# A minibinder at the methionine loop of phosphoribosylglycinamide formyltransferase

A methionine on a loop of the target lies at the centre of this site, touched by both helices of a 63-residue minibinder. The target is phosphoribosylglycinamide formyltransferase, an enzyme of purine biosynthesis, from candidate-phyla bacteria, and the sequence may represent one domain of it. All structures and binding effects described here come from computational prediction, not from experiment.

Target sequence: MYKIAVFASANGTDFQAMIDERDAGRLTVDIACLFTNVADCGAVLKAQKANILVHFVDPKGKSREAYDREVMTVLEPYRLDLIVLVGYMRIISAPMINRYPHQIINVHPSLLPKFAGGMNLDVHQAVLDAGEKETGMTIHFVEEAVDAGPIVLQKSVSVGHEDTKDTLKTKVQALEKEWYPKAIQMFADGEIK

Starting binder: SDEEILARLIEQALEDFFMDMEKELEEKKEQGNLTEEEKIKIIQKYADLFLERVFYILNNFDR

Predicted starting complex, target first:
């Protein structure tokens, strides 16, 4: 069975969507564990409720590379096919990327390369301020660089005249909840490499 | 609380960028290339990267 770990630092909204799609039978992967750098984040509660194993590694006093090597040791027994980032706030370092080449994915709440990062306090407000007629989400591979790696897929939604940063956030989150599990299933089916 | 988790995430990011900055400063010093101008440039680079990471954390905290 195709085997994934989910990495999260915060609420785990997209993680809950993956659990829901698994329970509905539309996502047919083994969600083997949740990994976190924040032992008491909302994603941990979601994992516990769903009977998914939780791993925590304390980042205090560790370089990013030393931390990731410890994480790799924890994950090695699983023989993972894919690592799925869900609001994971640590920058993944070269040792991890080299161990899992093209096996780490993330989602960004814009149509990359637009609004890729920088000084946007709120990405959805930045979309509105720029007068964009559409926005969306991008699933991408993770590379060591601060910016996004190669794009896996993108999905768009229209920006209406009455939209606010909050309504756009809801629209984009709905795309993520639908397409992040679908993308994982496409990896499991061999449709994406 | 959410505030405590957010503070922890920002602190983790700060520690990461500080370690990266110290590494780059030490490498430039060993190469004999660390002028005052280059030191300021490196510090400013990592300050900007850290601020960008704070914005990333704020944008993604609800995930």
């Amino acid at each position: 069975m195709y085997k994934i770990a989910v990495f999260a630092s915060a609420n785990g909204t997209d993680f809950q969507a993956m659990i829901d799609e698994r329970d509905a039978g539309r996502l047919t992967v083994d969600i083997a564990c949740l990994f976190t750098n924040v032992a008491d984040c909302g994603a941990v509660l979601k994992a516990q409720k769903a009977n998914i194993l939780v791993h925590f590694v304390d980042p205090k006093g560790k370089s990013r590379e030393a931390y990731d090597r410890e994480v790799m040791t924890v994950l090695e027994p699983y023989r993972l096919d894919l690592i799925v980032l869900v609001g994971y706030m640590r920058i993944i370092s070269a040792p991890m990327i080299n161990r899992y080449p093209h096996q780490i994915i993330n989602v960004h709440p814009s149509l990359l390369p637009k609004f890729a990062g920088g000084m946007n306090l709120d990405v959805h407000q930045a979309v509105l301020d720029a007068g964009e007629k559409e926005t969306g989400m991008t699933i991408h591979f993770v590379e060591e660089a601060v910016d996004a790696g190669p794009i896996v897929l993108q999905k768009s939604v229209s920006v209406g005249h009455e939209d606010t940063k909050d309504t756009l956030k809801t629209k984009v989150q709905a795309l993520e909840k639908e397409w992040y599990p679908k993308a994982i299933q496409m990896f499991a089916d061999g449709e994406i490499k | 609380s959410d505030e405590e988790i957010l503070a922890r995430l920002i602190e983790q990011a700060l520690e990461d960028f500080f370690m990266d900055m110290e590494k780059e400063l030490e490498e430039k010093k060993e190469q004999g290339n660390l002028t005052e101008e280059e030191k300021i440039k490196i510090i400013q680079k990592y300050a900007d990267l850290f601020l960008e990471r704070v914005f990333y954390i704020l944008n993604n905290f609800d995930r």

The methionine is target M89. Binder helix 1 runs past target V38, R64 and R90, helix 2 lies along the target loop from G118 to D122, and a short tail reaches target G12 and E176. Substitutions always refer to the binder. Each design is made from, and compared with, the working design, meaning the best one so far.

## Helix 1 and the target's arginines

Design 1 combines Q12M and D16A. Binder Q12 hydrogen-bonds to target N37 and rests on P59, while binder D16 lies against target R64 and forms a salt bridge with R90. The pair underperforms the working design in silico. The methionine settles on target V38 and the alanine only grazes R90. Nonpolar side chains probably cannot replace the lost polar interactions, though the cost cannot be divided between them.

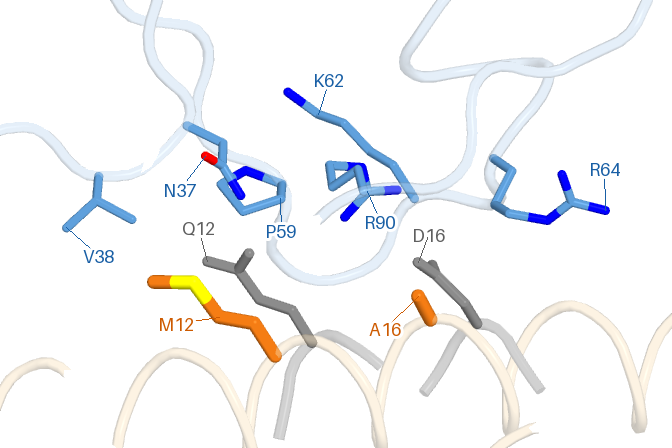
Q12M and D16A near target N37, V38, R64 and R90, with old side chains in gray, new ones in orange and target residues in blue. Throughout, dashed lines are the polar contacts of just the one model drawn; only those that persist from model to model count as bonds in the text.

Design 2 carries D16N, at the partner of target R90, and L49V, at a position with no stable target contact. Predicted binding is essentially unchanged. The asparagine still lies against target R64 and hydrogen-bonds to R90, and the valine makes no lasting contact. A neutral hydrogen-bond acceptor may therefore suffice at position 16.

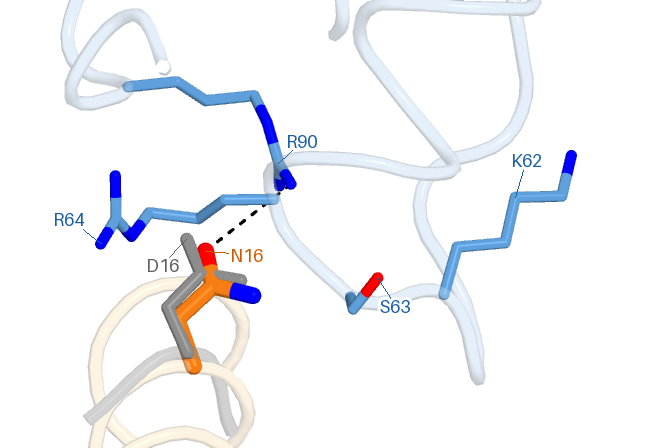
D16N beside target R64 and R90.

## The methionine loop and the binder's tail

Design 3 introduces I57W and R63W. Binder I57 sits on target M89. Binder R63 makes backbone hydrogen bonds with target N11 and G12, contacts G87, V107 and P109, and pairs with E176. These substitutions are predicted to impair binding. Binder W57 covers target M89 and R90, but W63 merely brushes N11 and K169, and the pose shifts. The tail's pocket may be too confined for an indole ring.

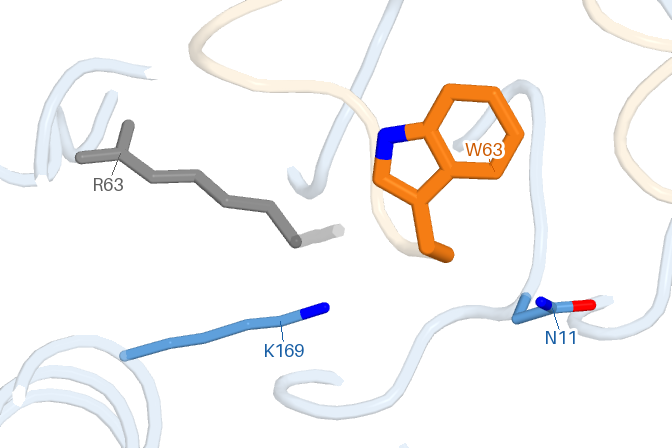
R63W near target N11 and K169, with the old binder superposed on the new pose.

In design 4, D16Y replaces the aspartate facing target R90, and R53Y replaces an arginine that hydrogen-bonds to the backbone of target M89 and leans on I91. The result underperforms in silico. Binder Y53 keeps those contacts and adds a bond to the target R90 backbone, whereas Y16 lies against R64 and R90 with no salt bridge or hydrogen bond. That loss is a plausible cause, although either ring could contribute.

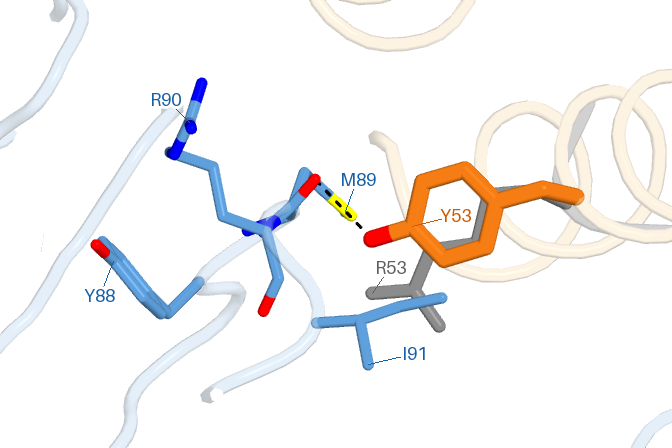
R53Y beside target Y88, M89, R90 and I91.

Design 5 pairs R53I with R63Y, altering the residues bonded to the target M89 backbone and to E176, respectively. The model predicts impaired binding. Isoleucine retains target I91 but has no side-chain donor for M89. Tyrosine hardly reaches target N11, and binder D62 loses its salt bridge to target K169. As with tryptophan, a large ring appears to dislodge the tail.

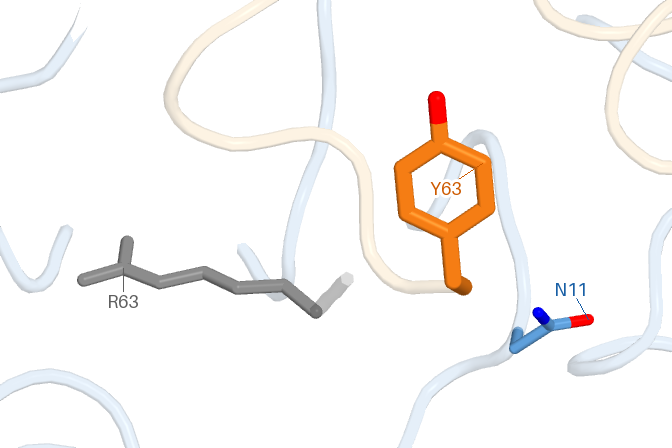
R63Y near target N11, with the old binder overlaid on the new pose.

Design 6 makes L9V and R53S. Binder L9 spans target S9, V38 and M89, and binder R53 links target M89 and I91. In silico, this design underperforms. Valine reaches only target M89, and serine has no persistent partner, so both side chains may simply be too short.

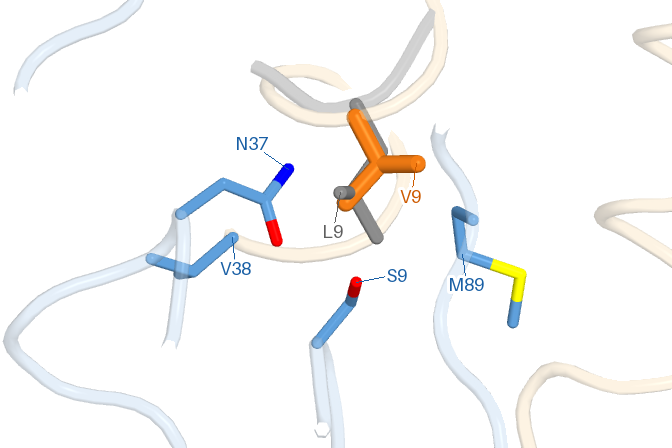
L9V among target S9, N37, V38 and M89.

Design 7 joins F17Y, at a ring resting on target I91, with R63T, at the arginine paired with target E176. It performs on a par with the working design in silico. The tyrosine only skims target R64 and I91. The threonine gives up the salt bridge but contacts target V86 and G87, and its backbone bonds to T13 and D14. A small residue can apparently keep the tail seated through its main chain.

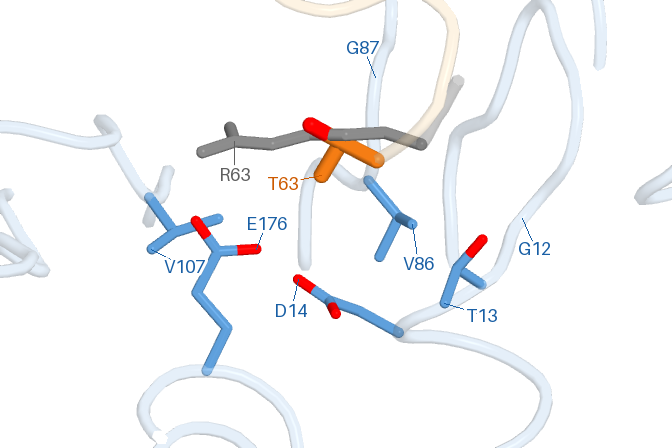
R63T among target T13, D14, V86, G87 and E176.

## Helix 2 and the adjoining tail

Design 8 contains E52V and F55L. Binder E52 touches target G118 and M119, and binder F55 covers target M119, N120 and L121. No appreciable change in binding is predicted. Both new residues contact target G118, and the leucine keeps L121. Contact with target M119 falls away, suggesting that it contributes little.

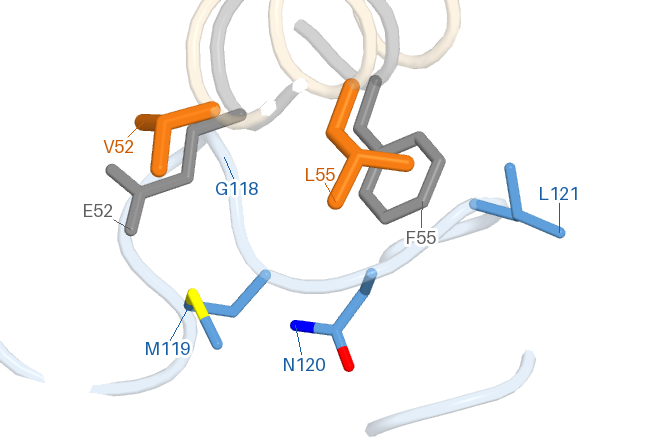
F55L and E52V along target G118, M119, N120 and L121.

The substitutions in design 9 are R53Q, at the contact with target M89 and I91, and R63N, at the salt bridge to target E176. The design matches the working design in silico. Glutamine preserves both contacts of position 53, and asparagine holds target G12 and T13 through its backbone. Neither position seems to require a positive charge.

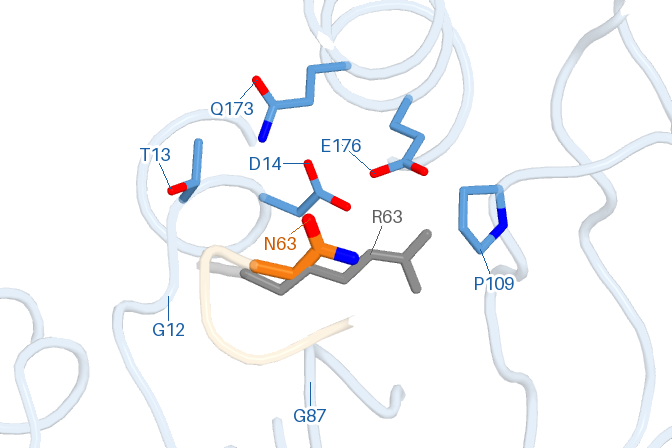
R63N near target G12, T13 and E176.

Design 10 combines E52V, facing target G118 and M119, with D62M. Binder D62 forms a salt bridge with target K169 and a backbone hydrogen bond to T13. Predicted binding stays about level. The valine again touches target G118, while the methionine makes only glancing contacts, including one with K169. This salt bridge may add little, perhaps because water competes for the charges.

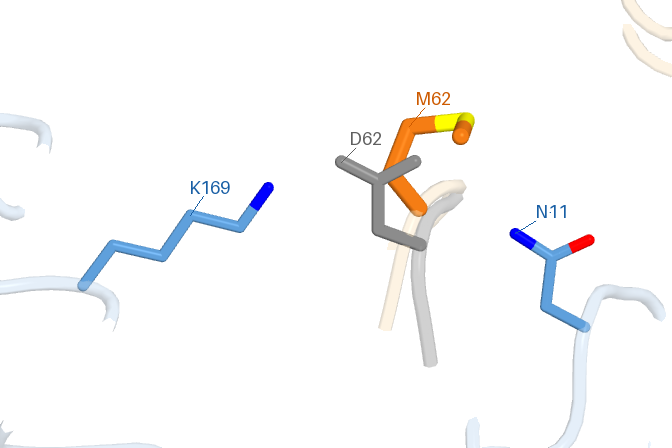
D62M near target N11 and K169.

Design 11 introduces R53H and N60H. Binder R53 bonds to the target M89 backbone and touches I91, and binder N60 contacts only target M89. The pair outperforms the working design in silico. Binder H53 reproduces the arginine's contacts, while H60 keeps target M89 and also lies against H108 and hydrogen-bonds to it. Binder Y56 gains a bond to target N106. The imidazole's combination of a flat face and polar nitrogens at position 60 is a plausible explanation, but neither substitution is tested alone. Both pass into the working design, the first change to the starting sequence.

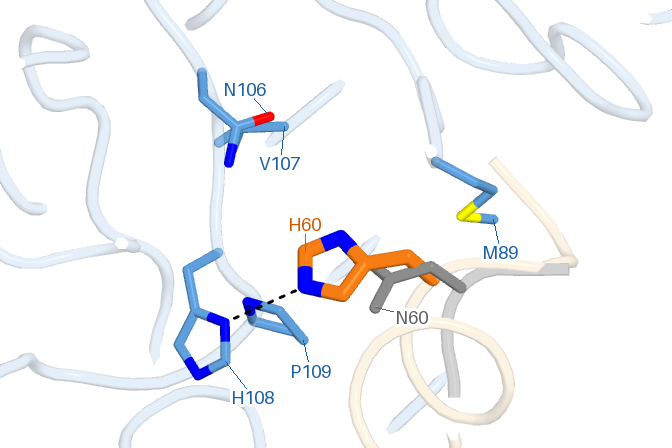
N60H among target M89, N106, V107, H108 and P109.

## The flanks of the interface

Design 12 carries R8E and R63N. Binder R8 pairs with target D40, and binder R63 now contacts target G12, V86 and P109 as well as E176. The predicted effect on binding is negligible. The glutamate lies against target V38, and the asparagine again bonds through its backbone to G12 and T13. Both salt bridges appear dispensable here.

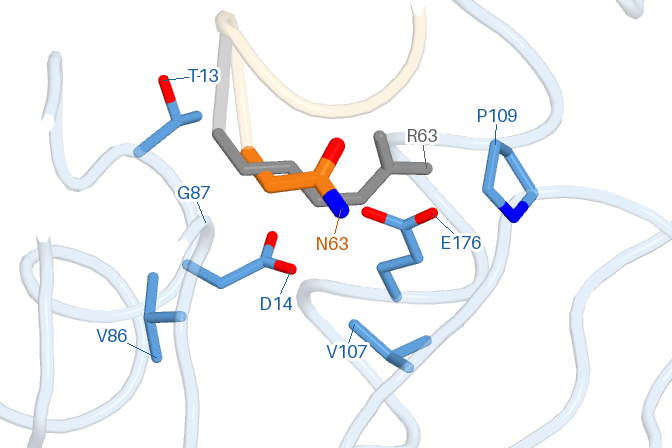
R63N near target T13, D14, V86, P109 and E176.

Design 13 couples R8E, at the partner of target D40, with Q12R, at the residue hydrogen-bonded to target N37. Binding is predicted to be impaired. The arginine keeps target P59 but loses N37, and the glutamate now sits near the like charge of D40. Because R8E is tolerated in design 12, suspicion falls on Q12R, though repulsion may add to the cost.

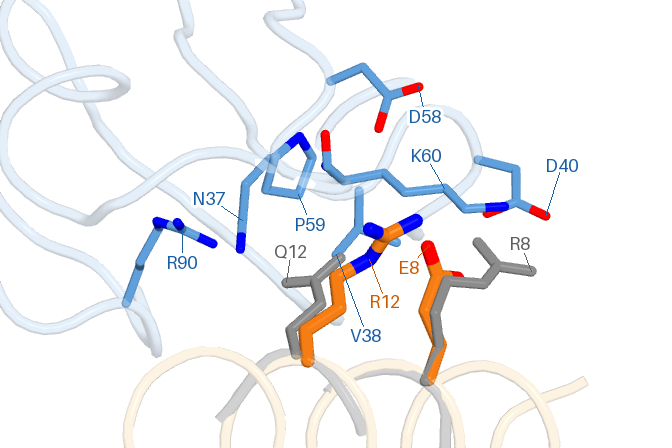
Q12R and R8E near target N37, D40 and P59.

In design 14, E52P changes a residue touching target G118, and L58W changes one that scarcely meets target L121. This combination underperforms in silico. Proline keeps target G118 and tryptophan makes firmer contact with L121, so the contacts do not explain the result. Proline lacks a backbone NH and may destabilize helix 2.

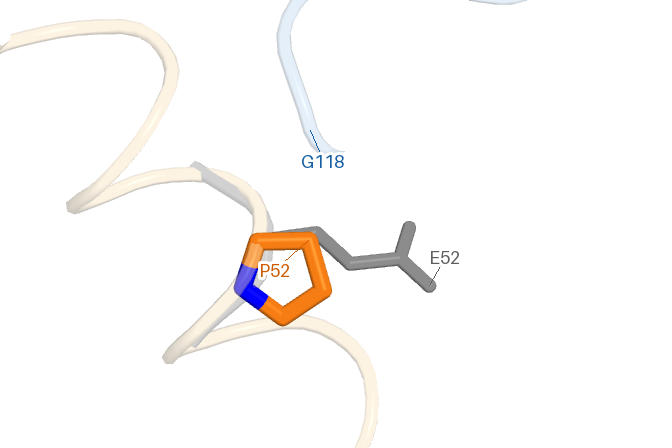
E52P beside target G118.

Design 15 makes F55M and L58F. Binder F55 now lies on target G118, N120 and L121, with binder L58 at the fringe of target L121. The model predicts much the same binding. Methionine retains the phenylalanine's partners, and the new ring rests on target L121. This surface seems to accept varied hydrophobic side chains without rewarding extra coverage.

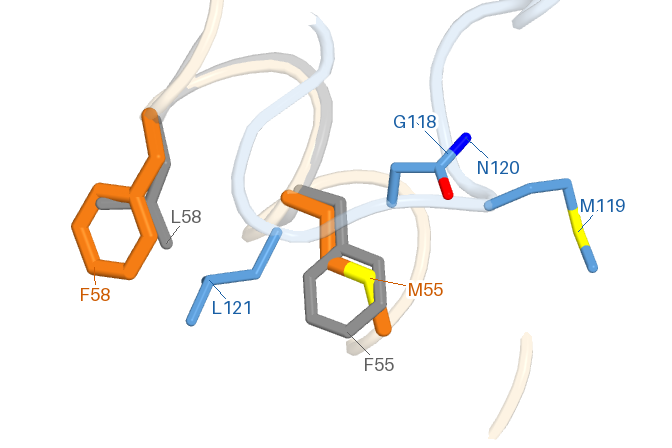
F55M and L58F along target G118, N120 and L121.

## Helix 1 and the tail

Design 16 brings together D16A and R63N. In the working design, binder D16 forms salt bridges with target R64 and R90, and binder R63 with target E176. The pair is predicted to impair binding. Alanine only touches target R64, while asparagine bonds to G12 and T13 as before. Since R63N is tolerated in designs 9 and 12, the loss of the acceptor at position 16 is the likelier cause.

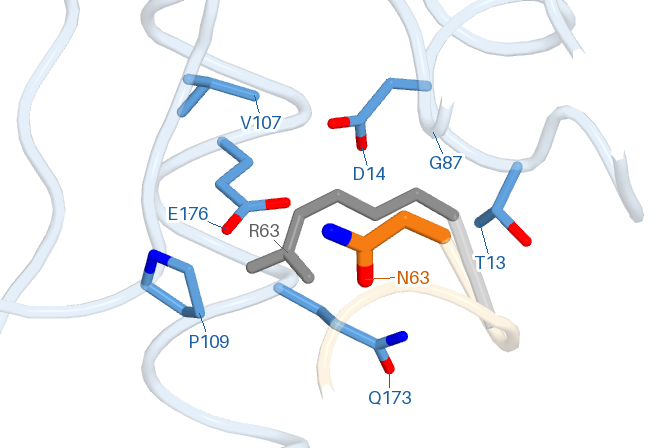
R63N near target T13, D14, G87 and E176.

Design 17 contains I5R and H53N. Binder I5 rests on target V38 and C41, and binder H53 engages target M89 and I91. The design underperforms in silico by a wide margin. Asparagine keeps the histidine's contacts, while arginine touches target V38 and D40 without forming a salt bridge. Binder H60 loses target H108, and binder L9 loses target S9. A charged residue on a nonpolar patch may disturb how the binder sits, but H53N cannot be excluded.

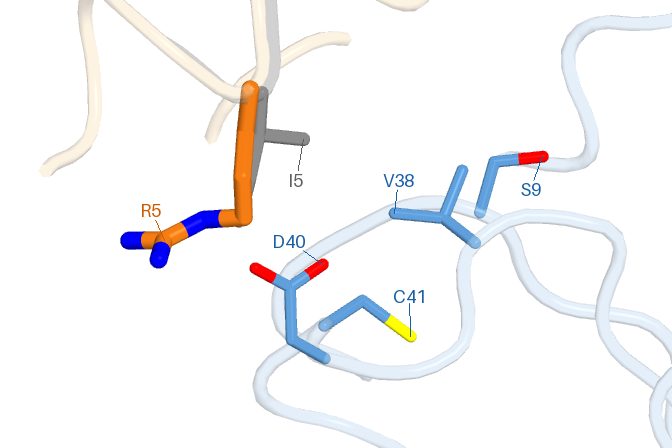
I5R among target S9, V38, D40 and C41.

Design 18 introduces I5L, at the contact with target V38 and C41, and R63Q, at the residue touching target G12, V86, P109 and E176. These substitutions are predicted to improve binding. Leucine lies on target A10 and V38. Glutamine bonds through its backbone to target T13 and D14, and through its side chain to E176 and the V107 backbone, which binder H60 now also engages. Glutamine seems slim enough to seat the tail and long enough to reach polar partners, although the leucine may share the credit. Both substitutions are carried forward.

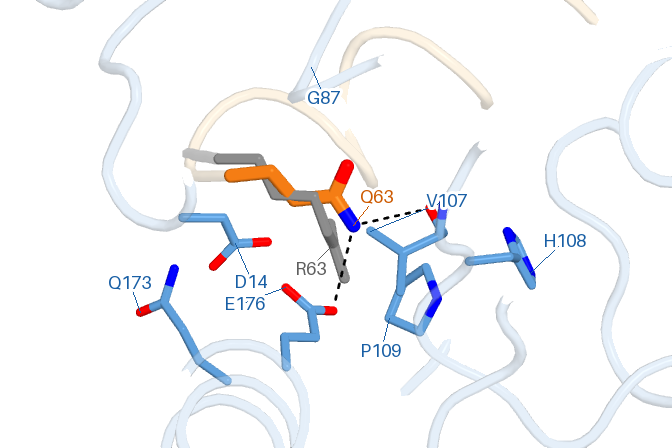
R63Q among target D14, V107, H108 and E176.

## The assembled interface

Design 18 is the best overall. It carries I5L, R53H, N60H and R63Q, outperforms the starting binder in silico, and has a confidently predicted interface.

Final binder: SDEELLARLIEQALEDFFMDMEKELEEKKEQGNLTEEEKIKIIQKYADLFLEHVFYILNHFDQ

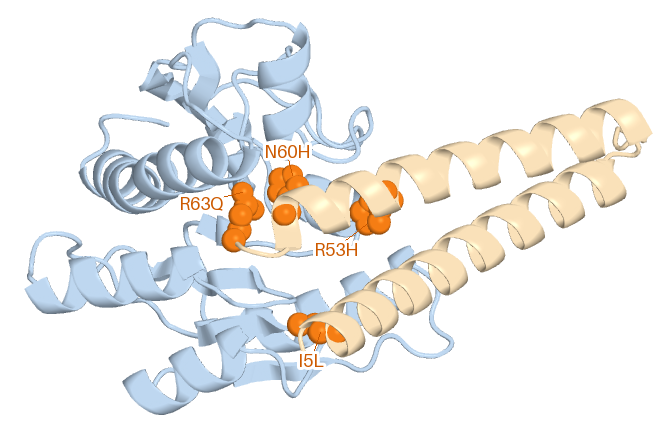
The final complex, with the target in pale blue, the binder in pale orange and side chains that differ from the start as orange spheres.

Because substitutions come in pairs, preferences at single positions remain inferences. Around target M89, the predictions favor a hydrophobic cover from binder L9, Y56 and I57. They also favor histidine at binder position 60, reaching target H108, together with a residue at 53 that bonds to the target M89 backbone and touches I91. Histidine, arginine and glutamine all serve at 53, but those contacts alone are no guarantee, as the tyrosine and asparagine designs show.

On helix 1, the predictions favor an aliphatic side chain at position 5 against target V38, glutamine at 12 for target N37, and aspartate or asparagine at 16 for target R90. The tail fares best with glutamine at 63, bonded to target T13, D14, V107 and E176. Charge at binder positions 8 and 62 appears optional, and position 55 accepts several hydrophobic residues.

The choices to avoid, on these predictions, are large aromatic rings at 63, alanine or tyrosine at 16, methionine or arginine at 12, shortened side chains at 9 and 53, proline within helix 2, and arginine at 5.